The target is a thioredoxin-like fold domain-containing protein from Hyphomicrobiales.

Target sequence: MPLLLSLPAFAAELVMYTRNGCPFCLRFEREVAPVYAKTREGKAAPLRRIDLPAGGVRGEGLREPVIATPTFVLVEEGEEVGRITGYLNDDMFWGLLGRLVAVIETPDQVQRSGTQTQ

Starting nanobody, numbered sequentially along the chain: QVQLVESGGGLVQAGDSLRLSCAASGRTPSDYMDGWFRQALGKEREFVAVIIPPFGADYYTDSVKGRFTISRDNAKNTVYLQMNSLKPEDTAVYYCARFLLSYVSFSGFGDNHSYWGQGTQVTVSS

Computed backbone of the complex, before any changes:
Amino acid sequence: MPLLLSLPAFAAELVMYTRNGCPFCLRFEREVAPVYAKTREGKAAPLRRIDLPAGGVRGEGLREPVIATPTFVLVEEGEEVGRITGYLNDDMFWGLLGRLVAVIETPDQVQRSGTQTQ
Amino acid sequence: QVQLVESGGGLVQAGDSLRLSCAASGRTPSDYMDGWFRQALGKEREFVAVIIPPFGADYYTDSVKGRFTISRDNAKNTVYLQMNSLKPEDTAVYYCARFLLSYVSFSGFGDNHSYWGQGTQVTVSS
């Protein structure tokens, strides 16, 4: 008799490399962070913050070093899918992130439905 | 390989309009976006506007919102920047860029994940 298994949600996260006092990091924290976890994108890729050391980071799962703040790296199952280096405003952030999240849902092509689903 | 060629720059007076064009040729990876950057004398290259296929969502730096409009003609593989109500602080070399969607950067420097034109000068006199 087969065991009924619960399928997990997306195993993705958005890693924000940040630094204390970084002006655009503070703008992100004011404009996006308060609502992020409540959004479809935030549920699909929960936000995790990492303080960026002075020399940057290079590591397993990153396609290239991270040397600037803020840098947002979309990671799926421990591997970088893509990144956004910099932050200008919330409209642009949501547009870019939405496109990246859609790539992990449909890897060959981005297809927009009427509503974003997991 | 993608080649990007800007045109439409020139000398204009404050309050005038200009339309920049960026013709793309060659093959592009499937997931990309097009943008405009500018570099004023003695300053770092800065982001101006971006348009994201397939639906054409567009975004702007704060200083040009309401004055500049980015658009794309897919049949001509050309992206445009309509610049209205030009101000002296808009004086710069304007660069067209194409980025792989997974590697967006607002630093303005080219890398193996982006393609850039050679730029077109826009000068706005008061």

All structures and binding changes here are computed from predicted interfaces, not measured.

## Mutant 1: P54→E

We begin with P54→E in the nanobody's CDR2, where the proline only grazes the target's R99. Per the model, binding moves sharply upward relative to the starting design, and this mutant becomes the reference, the design on which the next replacements are made and judged.

E54 lies against R99 and forms a salt bridge with it, probably supplying a charge partner that proline could not. The pose also shifts: the binder's D31 pairs with R99 too, while I52 and F55 reach target M92 and G95. The binder gives up P53's backbone hydrogen bond to R99 and D62's salt bridge to target R27.

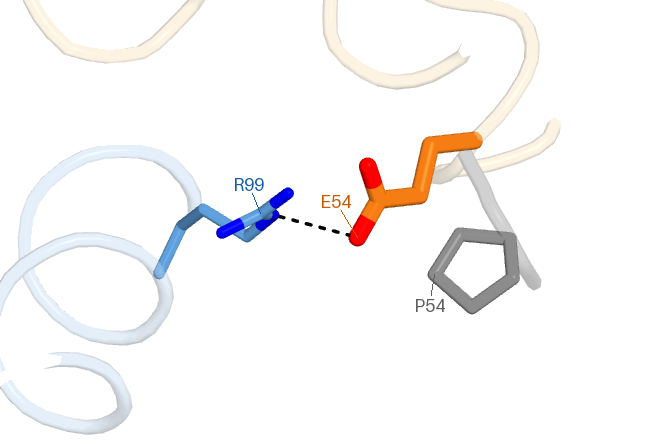
P54→E beside target R99, with the old side chain in gray, the new one in orange and the target in blue. In every panel, a dashed line is a polar contact in that particular model; the text counts only contacts that most of the models share.

## Mutant 2: D31→N

D31, in CDR1, forms a salt bridge with target R99. With D31→N, the predicted interaction is undermined, and we keep the aspartate. Asparagine is much the same size but neutral, and it hardly reaches R99, so the lost charge pairing is the likely cost in this pose.

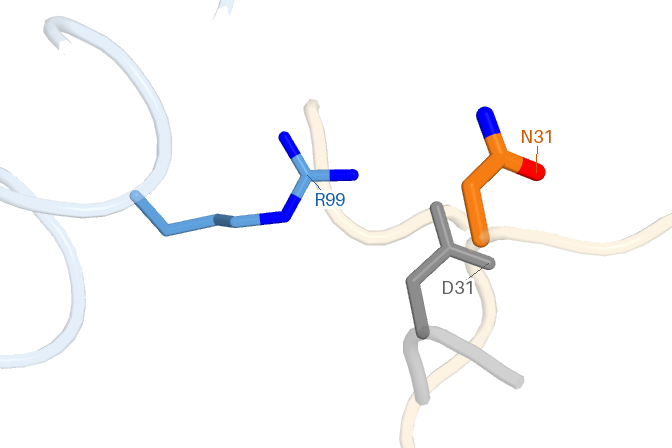
D31→N and target R99.

## Mutant 3: V104→L

V104, in CDR3, rests on target I84 and L96 and makes a backbone hydrogen bond to T85, on a target strand. Predicted affinity after V104→L is greatly reduced, so valine stays. The model cannot place the mutant with confidence. Valine is compact and favors an extended backbone, and I suspect the longer leucine cannot fit while that strand pairing holds.

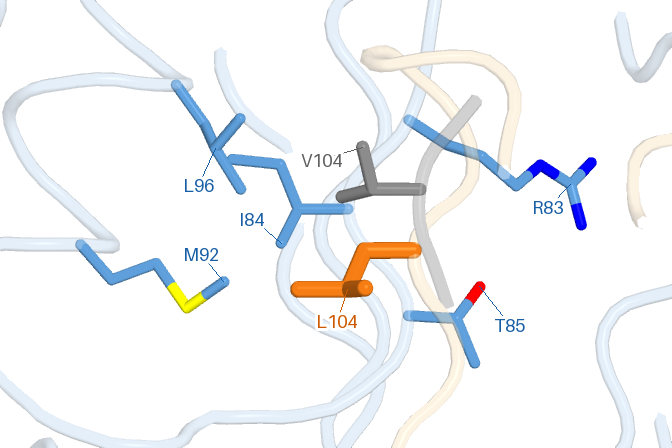
V104→L among target R83, I84, T85, M92 and L96.

## Mutant 4: Y103→L and F106→W

Both replacements are in CDR3. Y103 hydrogen-bonds to target R63 and lies against it, E80, G82 and R83; F106 pairs with the T85 backbone and contacts G86, L88 and L96. Modelled binding falls far below the reference, and neither replacement is kept.

No reliable pose emerges. Leucine removes a ring and its hydroxyl, and tryptophan adds bulk beside the paired backbone, but we cannot apportion the damage.

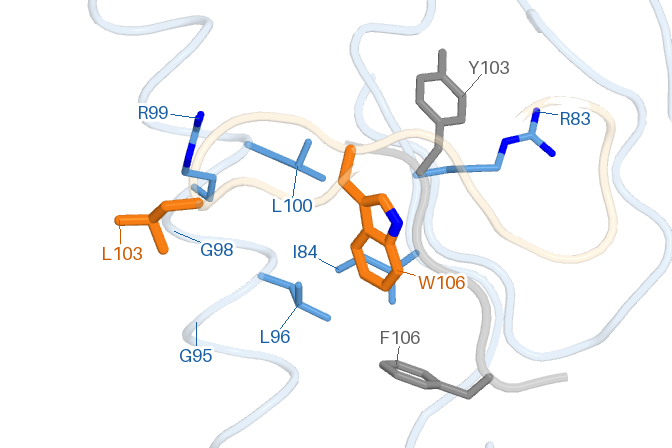
Y103→L and F106→W laid onto the reference pose, with target residues including R83, I84, L96 and R99.

## Mutant 5: F106→Y

F106→Y adds just a hydroxyl to the ring that sits on target G86, L88 and L96. The computed interaction is severely undermined, and the reference stands. With no trustworthy pose to inspect, my guess is that this greasy patch has neither room nor a partner for a hydroxyl.

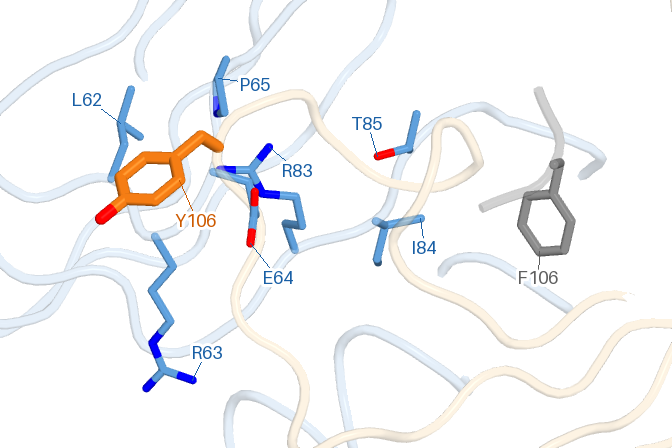
F106→Y laid onto the reference pose, with target residues including R83, I84 and T85.

## Mutant 6: Y103→R

Y103→R replaces the CDR3 tyrosine that hydrogen-bonds to target R63 and spreads over E80, G82 and R83. Predicted affinity is reduced, so we retain tyrosine. R103 ends up close to R63, and the neighboring binder residue V104 loses touch with target I84. Repulsion between the arginines probably compounds the loss of the ring.

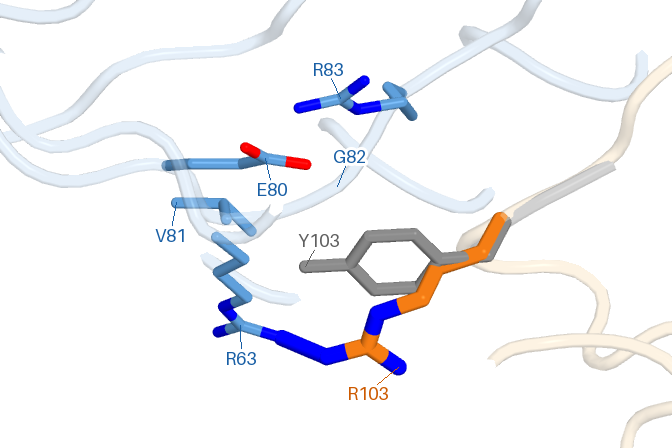
Y103→R near target R63, E80, G82 and R83.

## Mutant 7: S105→Y

S105 sits against target T85, between CDR3 residues that bond to the target's backbone. After S105→Y, the model puts binding far below the reference, and serine stays. The complex has no convincing pose, so contacts cannot explain the drop, though a large ring may crowd the strand pairing.

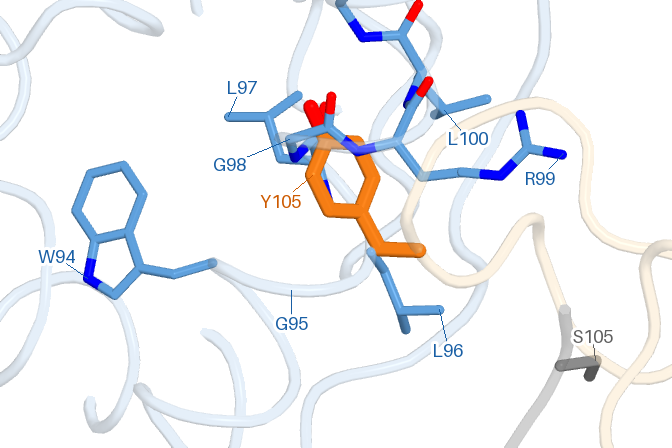
S105→Y laid onto the reference pose, with target residues including G95, L96 and R99.

## Mutant 8: Y59→W

Y59, in CDR2, only brushes target N89 and M92. With Y59→W, the predicted interaction is badly undermined, and the replacement is dropped.

Locally it looks attractive: W59 hydrogen-bonds to target D91 and lies on D91 and M92, and the binder's framework F47 also reaches M92. But the binder's I52 leaves M92, and F55 leaves G95 and L96. The bigger ring seems to gain its contacts at the expense of the rest of CDR2.

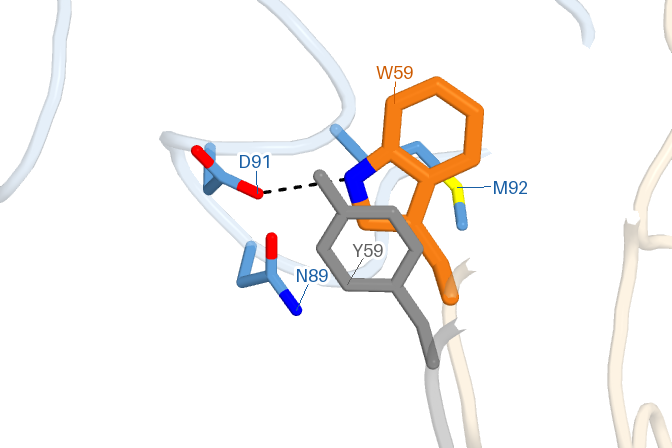
Y59→W beside target N89, D91 and M92.

## Mutant 9: S30→R and F106→L

S30, in CDR1, has no consistent target contact, while F106 bonds to the target's T85 backbone and covers G86, L88 and L96. Predicted affinity after S30→R and F106→L is improved, and both go into the new reference.

R30 makes no lasting contact either. L106 keeps the backbone bond and now touches G86, Y87 and M92. The pose shifts, bringing the binder's M33 and V50 onto M92 and giving Y59 a hydrogen bond to target D91, while L101 leaves target R99 and V104 leaves I84. A smaller hydrophobe may let the binder settle differently, but neither replacement is tested alone, so the credit stays with the pair.

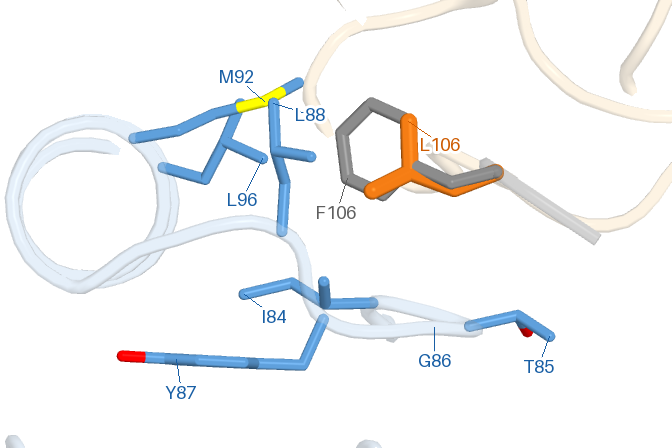
F106→L among target T85, G86, Y87, L88, M92 and L96.

## Mutant 10: I52→P and F55→Y

In CDR2, I52 lightly touches target M92 and L96, and F55 lies on G95 and L96. Per the model, I52→P with F55→Y sends binding steeply downward, and both are discarded. The placement of the binder becomes uncertain. Proline could distort the loop, or the hydroxyl could sit poorly on a nonpolar helix face; this mutant cannot distinguish the two.

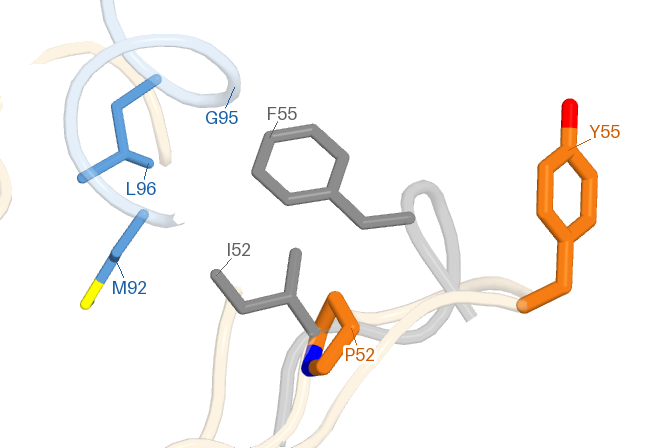
I52→P and F55→Y laid onto the reference pose, near target M92, G95 and L96.

## Mutant 11: Y59→W

Y59→W returns in a different setting, since Y59 now contacts target L88, D91 and M92 and hydrogen-bonds to D91. The predicted interaction is weakened, and tyrosine remains.

W59 keeps the D91 and M92 contacts but not L88. Elsewhere the binder's L101 gains target R99 and H113 bonds to E64, but E54 loses its salt bridge to R99 and F55 comes off G95. Again, tryptophan appears to unseat its own loop.

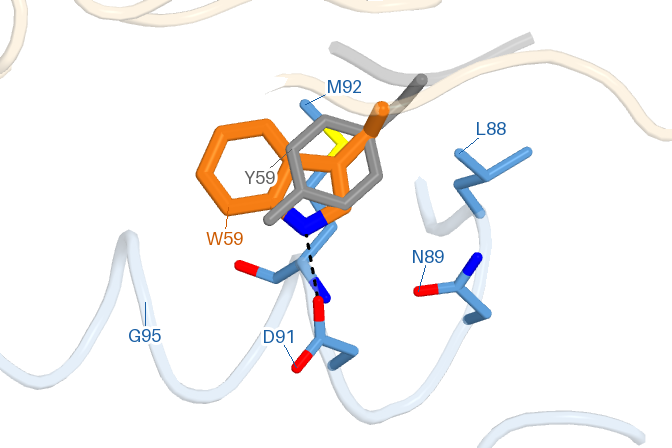
Y59→W with target L88, N89, D91, M92 and G95.

## Mutant 12: D31→N

We also revisit D31→N, with the binder's D31 now resting against target R99 without a salt bridge. Predicted affinity is improved, and this mutant becomes the reference.

N31 both touches R99 and hydrogen-bonds to it. In CDR3, V104, S105 and F109 gain contacts with target I84, T85 and I67, respectively. M33 leaves target M92, and E54 lies less closely on R99 but keeps its salt bridge. The reversal from mutant 2 probably reflects the changed pose: there the amide cost a salt bridge, whereas here there is none at this position to lose.

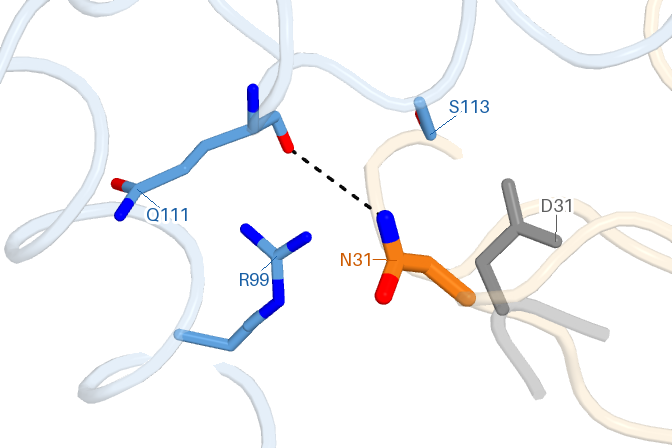
D31→N with target R99, Q111 and S113.

## Mutant 13: S105→N

S105→N alters the CDR3 serine lying against target T85. Modelled binding moves neither up nor down to any real degree, so we keep the reference. N105 still touches T85; the binder's M33 regains target M92, while V104 loses I84. The position apparently tolerates a modest polar side chain, though not tyrosine's bulk.

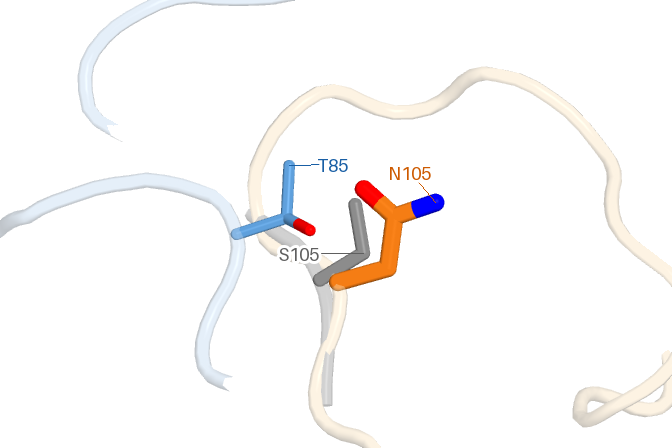
S105→N against target T85.

## Mutant 14: F55→D

F55→D swaps the CDR2 ring on target G95 and L96 for a small acid. The predicted interaction is undermined, and phenylalanine stays.

D55 does form a salt bridge with target R99, and in the shifted pose the binder's M33, F47 and I52 gain L96, M92 and R99, respectively. But N31 loses its hold on R99 and V50 leaves M92. Another acid at R99 seems poor compensation for a ring covering the flat spot that glycine leaves on the helix.

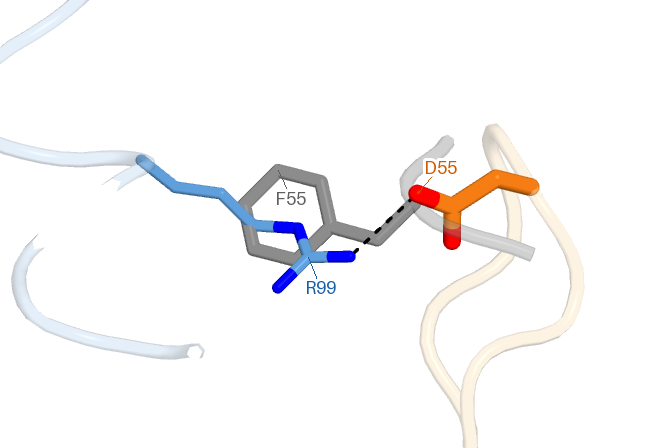
F55→D near target R99, with the reference binder laid onto the mutant's pose.

## Mutant 15: S102→L

S102, in CDR3, makes a backbone hydrogen bond with target R83. Predicted affinity after S102→L is sharply reduced, and we keep serine. The model finds no dependable pose. Leucine could in principle make the same backbone bond, so I suspect its side chain is too large for such a close approach.

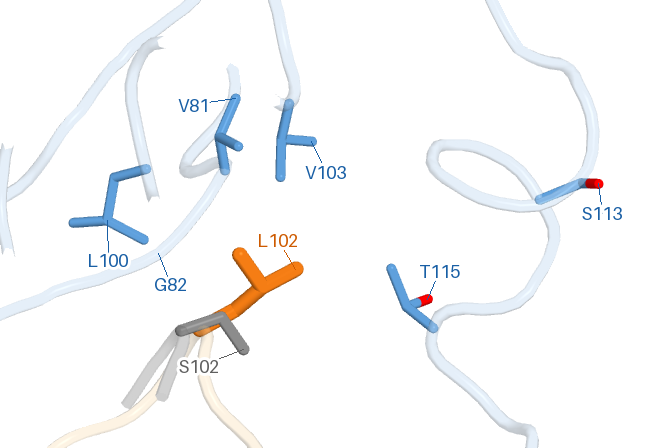
S102→L with target residues including V81, G82 and L100.

## Mutant 16: V104→L

V104→L is tried on the current reference, where the binder's valine pairs with the backbone of target R83 and T85 and rests on I84 and L96. Per the model, binding drops far below the reference, and valine is retained. As before, the pose is unresolved. The same result in both backgrounds supports a tight constraint on shape here.

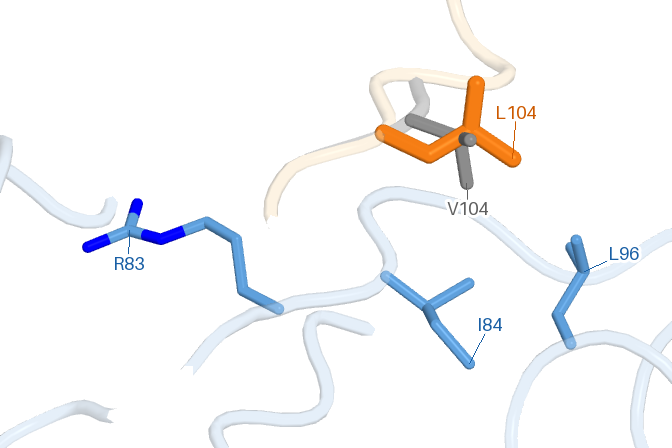
V104→L beside target R83, I84 and L96.

## Mutant 17: Y59→K

Y59→K replaces the CDR2 tyrosine that contacts target L88, D91 and M92 and hydrogen-bonds to D91. The computed interaction is greatly weakened, so the reference is unchanged.

K59 forms a salt bridge with D91 and still touches M92, but not L88, and the pose shifts. The binder's M33, F47 and I52 pick up contacts along the helix, while N31 loses target R99 and F55 loses G95. Taken with the tryptophan mutants, this suggests that tyrosine's particular shape matters more than simply engaging D91.

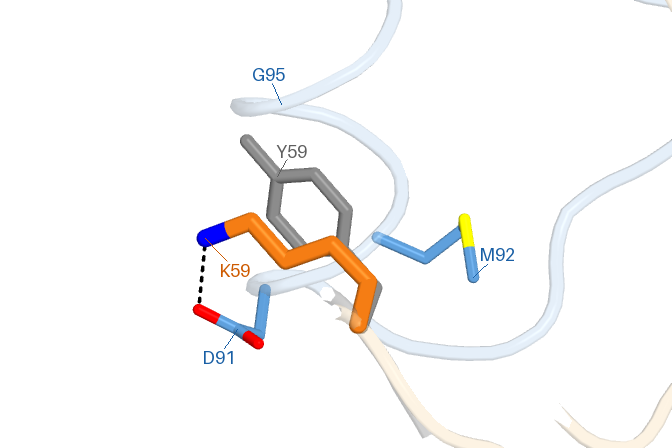
Y59→K near target D91, M92 and G95, with the reference binder laid onto the mutant's pose.

## Mutant 18: Y103→T

The binder's Y103 now lies against target E64 and R83 and hydrogen-bonds to R83. Predicted affinity after Y103→T is much reduced, and the replacement is not kept.

T103 scarcely reaches R83. Although the binder's F55 gains target R99, N31 lies less closely on it, Y59 loses its bond to D91 and V104 leaves I84. Threonine keeps a hydroxyl but probably lacks the reach and flat surface that steady this end of the interface.

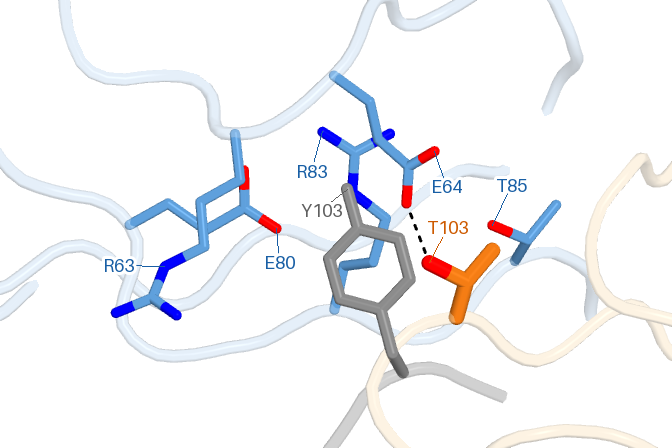
Y103→T among target R63, E64, E80, R83 and T85.

## What the predictions favor

The best design overall is mutant 12, carrying S30→R, D31→N, P54→E and F106→L. Its interface is modelled with confidence, and its predicted binding is far better than the starting design's.

Final sequence: QVQLVESGGGLVQAGDSLRLSCAASGRTPRNYMDGWFRQALGKEREFVAVIIPEFGADYYTDSVKGRFTISRDNAKNTVYLQMNSLKPEDTAVYYCARFLLSYVSLSGFGDNHSYWGQGTQVTVSS

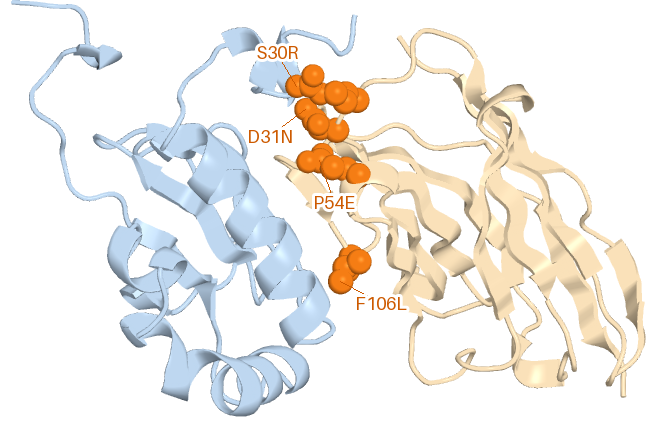
The final complex, with the target in pale blue, the binder in pale orange and the side chains that differ from the start as orange spheres.

Along the target's R83–T85 strand, the predictions favor a CDR3 that pairs backbone to backbone through binder positions 102, 104 and 106. That stretch prefers a small serine at 102, tyrosine at 103 against target E64 and R83, valine at 104 over I84 and L96, and serine or asparagine at 105. Leucine suits 106, though it is seen only alongside R30. The binder's F109 on target I67 and A68, and H113 on E64, extend the interface but are untested.

On the target's helix, the model favors nonpolar cover for M92, G95 and L96, supplied by binder V50, F55 and L106, with Y59 spanning L88, D91 and M92. Target R99 is best met by a glutamate at binder position 54 and a polar partner at 31: aspartate where the pose permits a salt bridge, asparagine in the final pose.

The predictions argue against extra bulk at binder positions 59, 102 and 104–106, against a short side chain at 103 or a positive one near target R63, and against trading the rings at 55 and 59 for salt bridges. A new contact seems to help only when the rest of the binder stays well seated.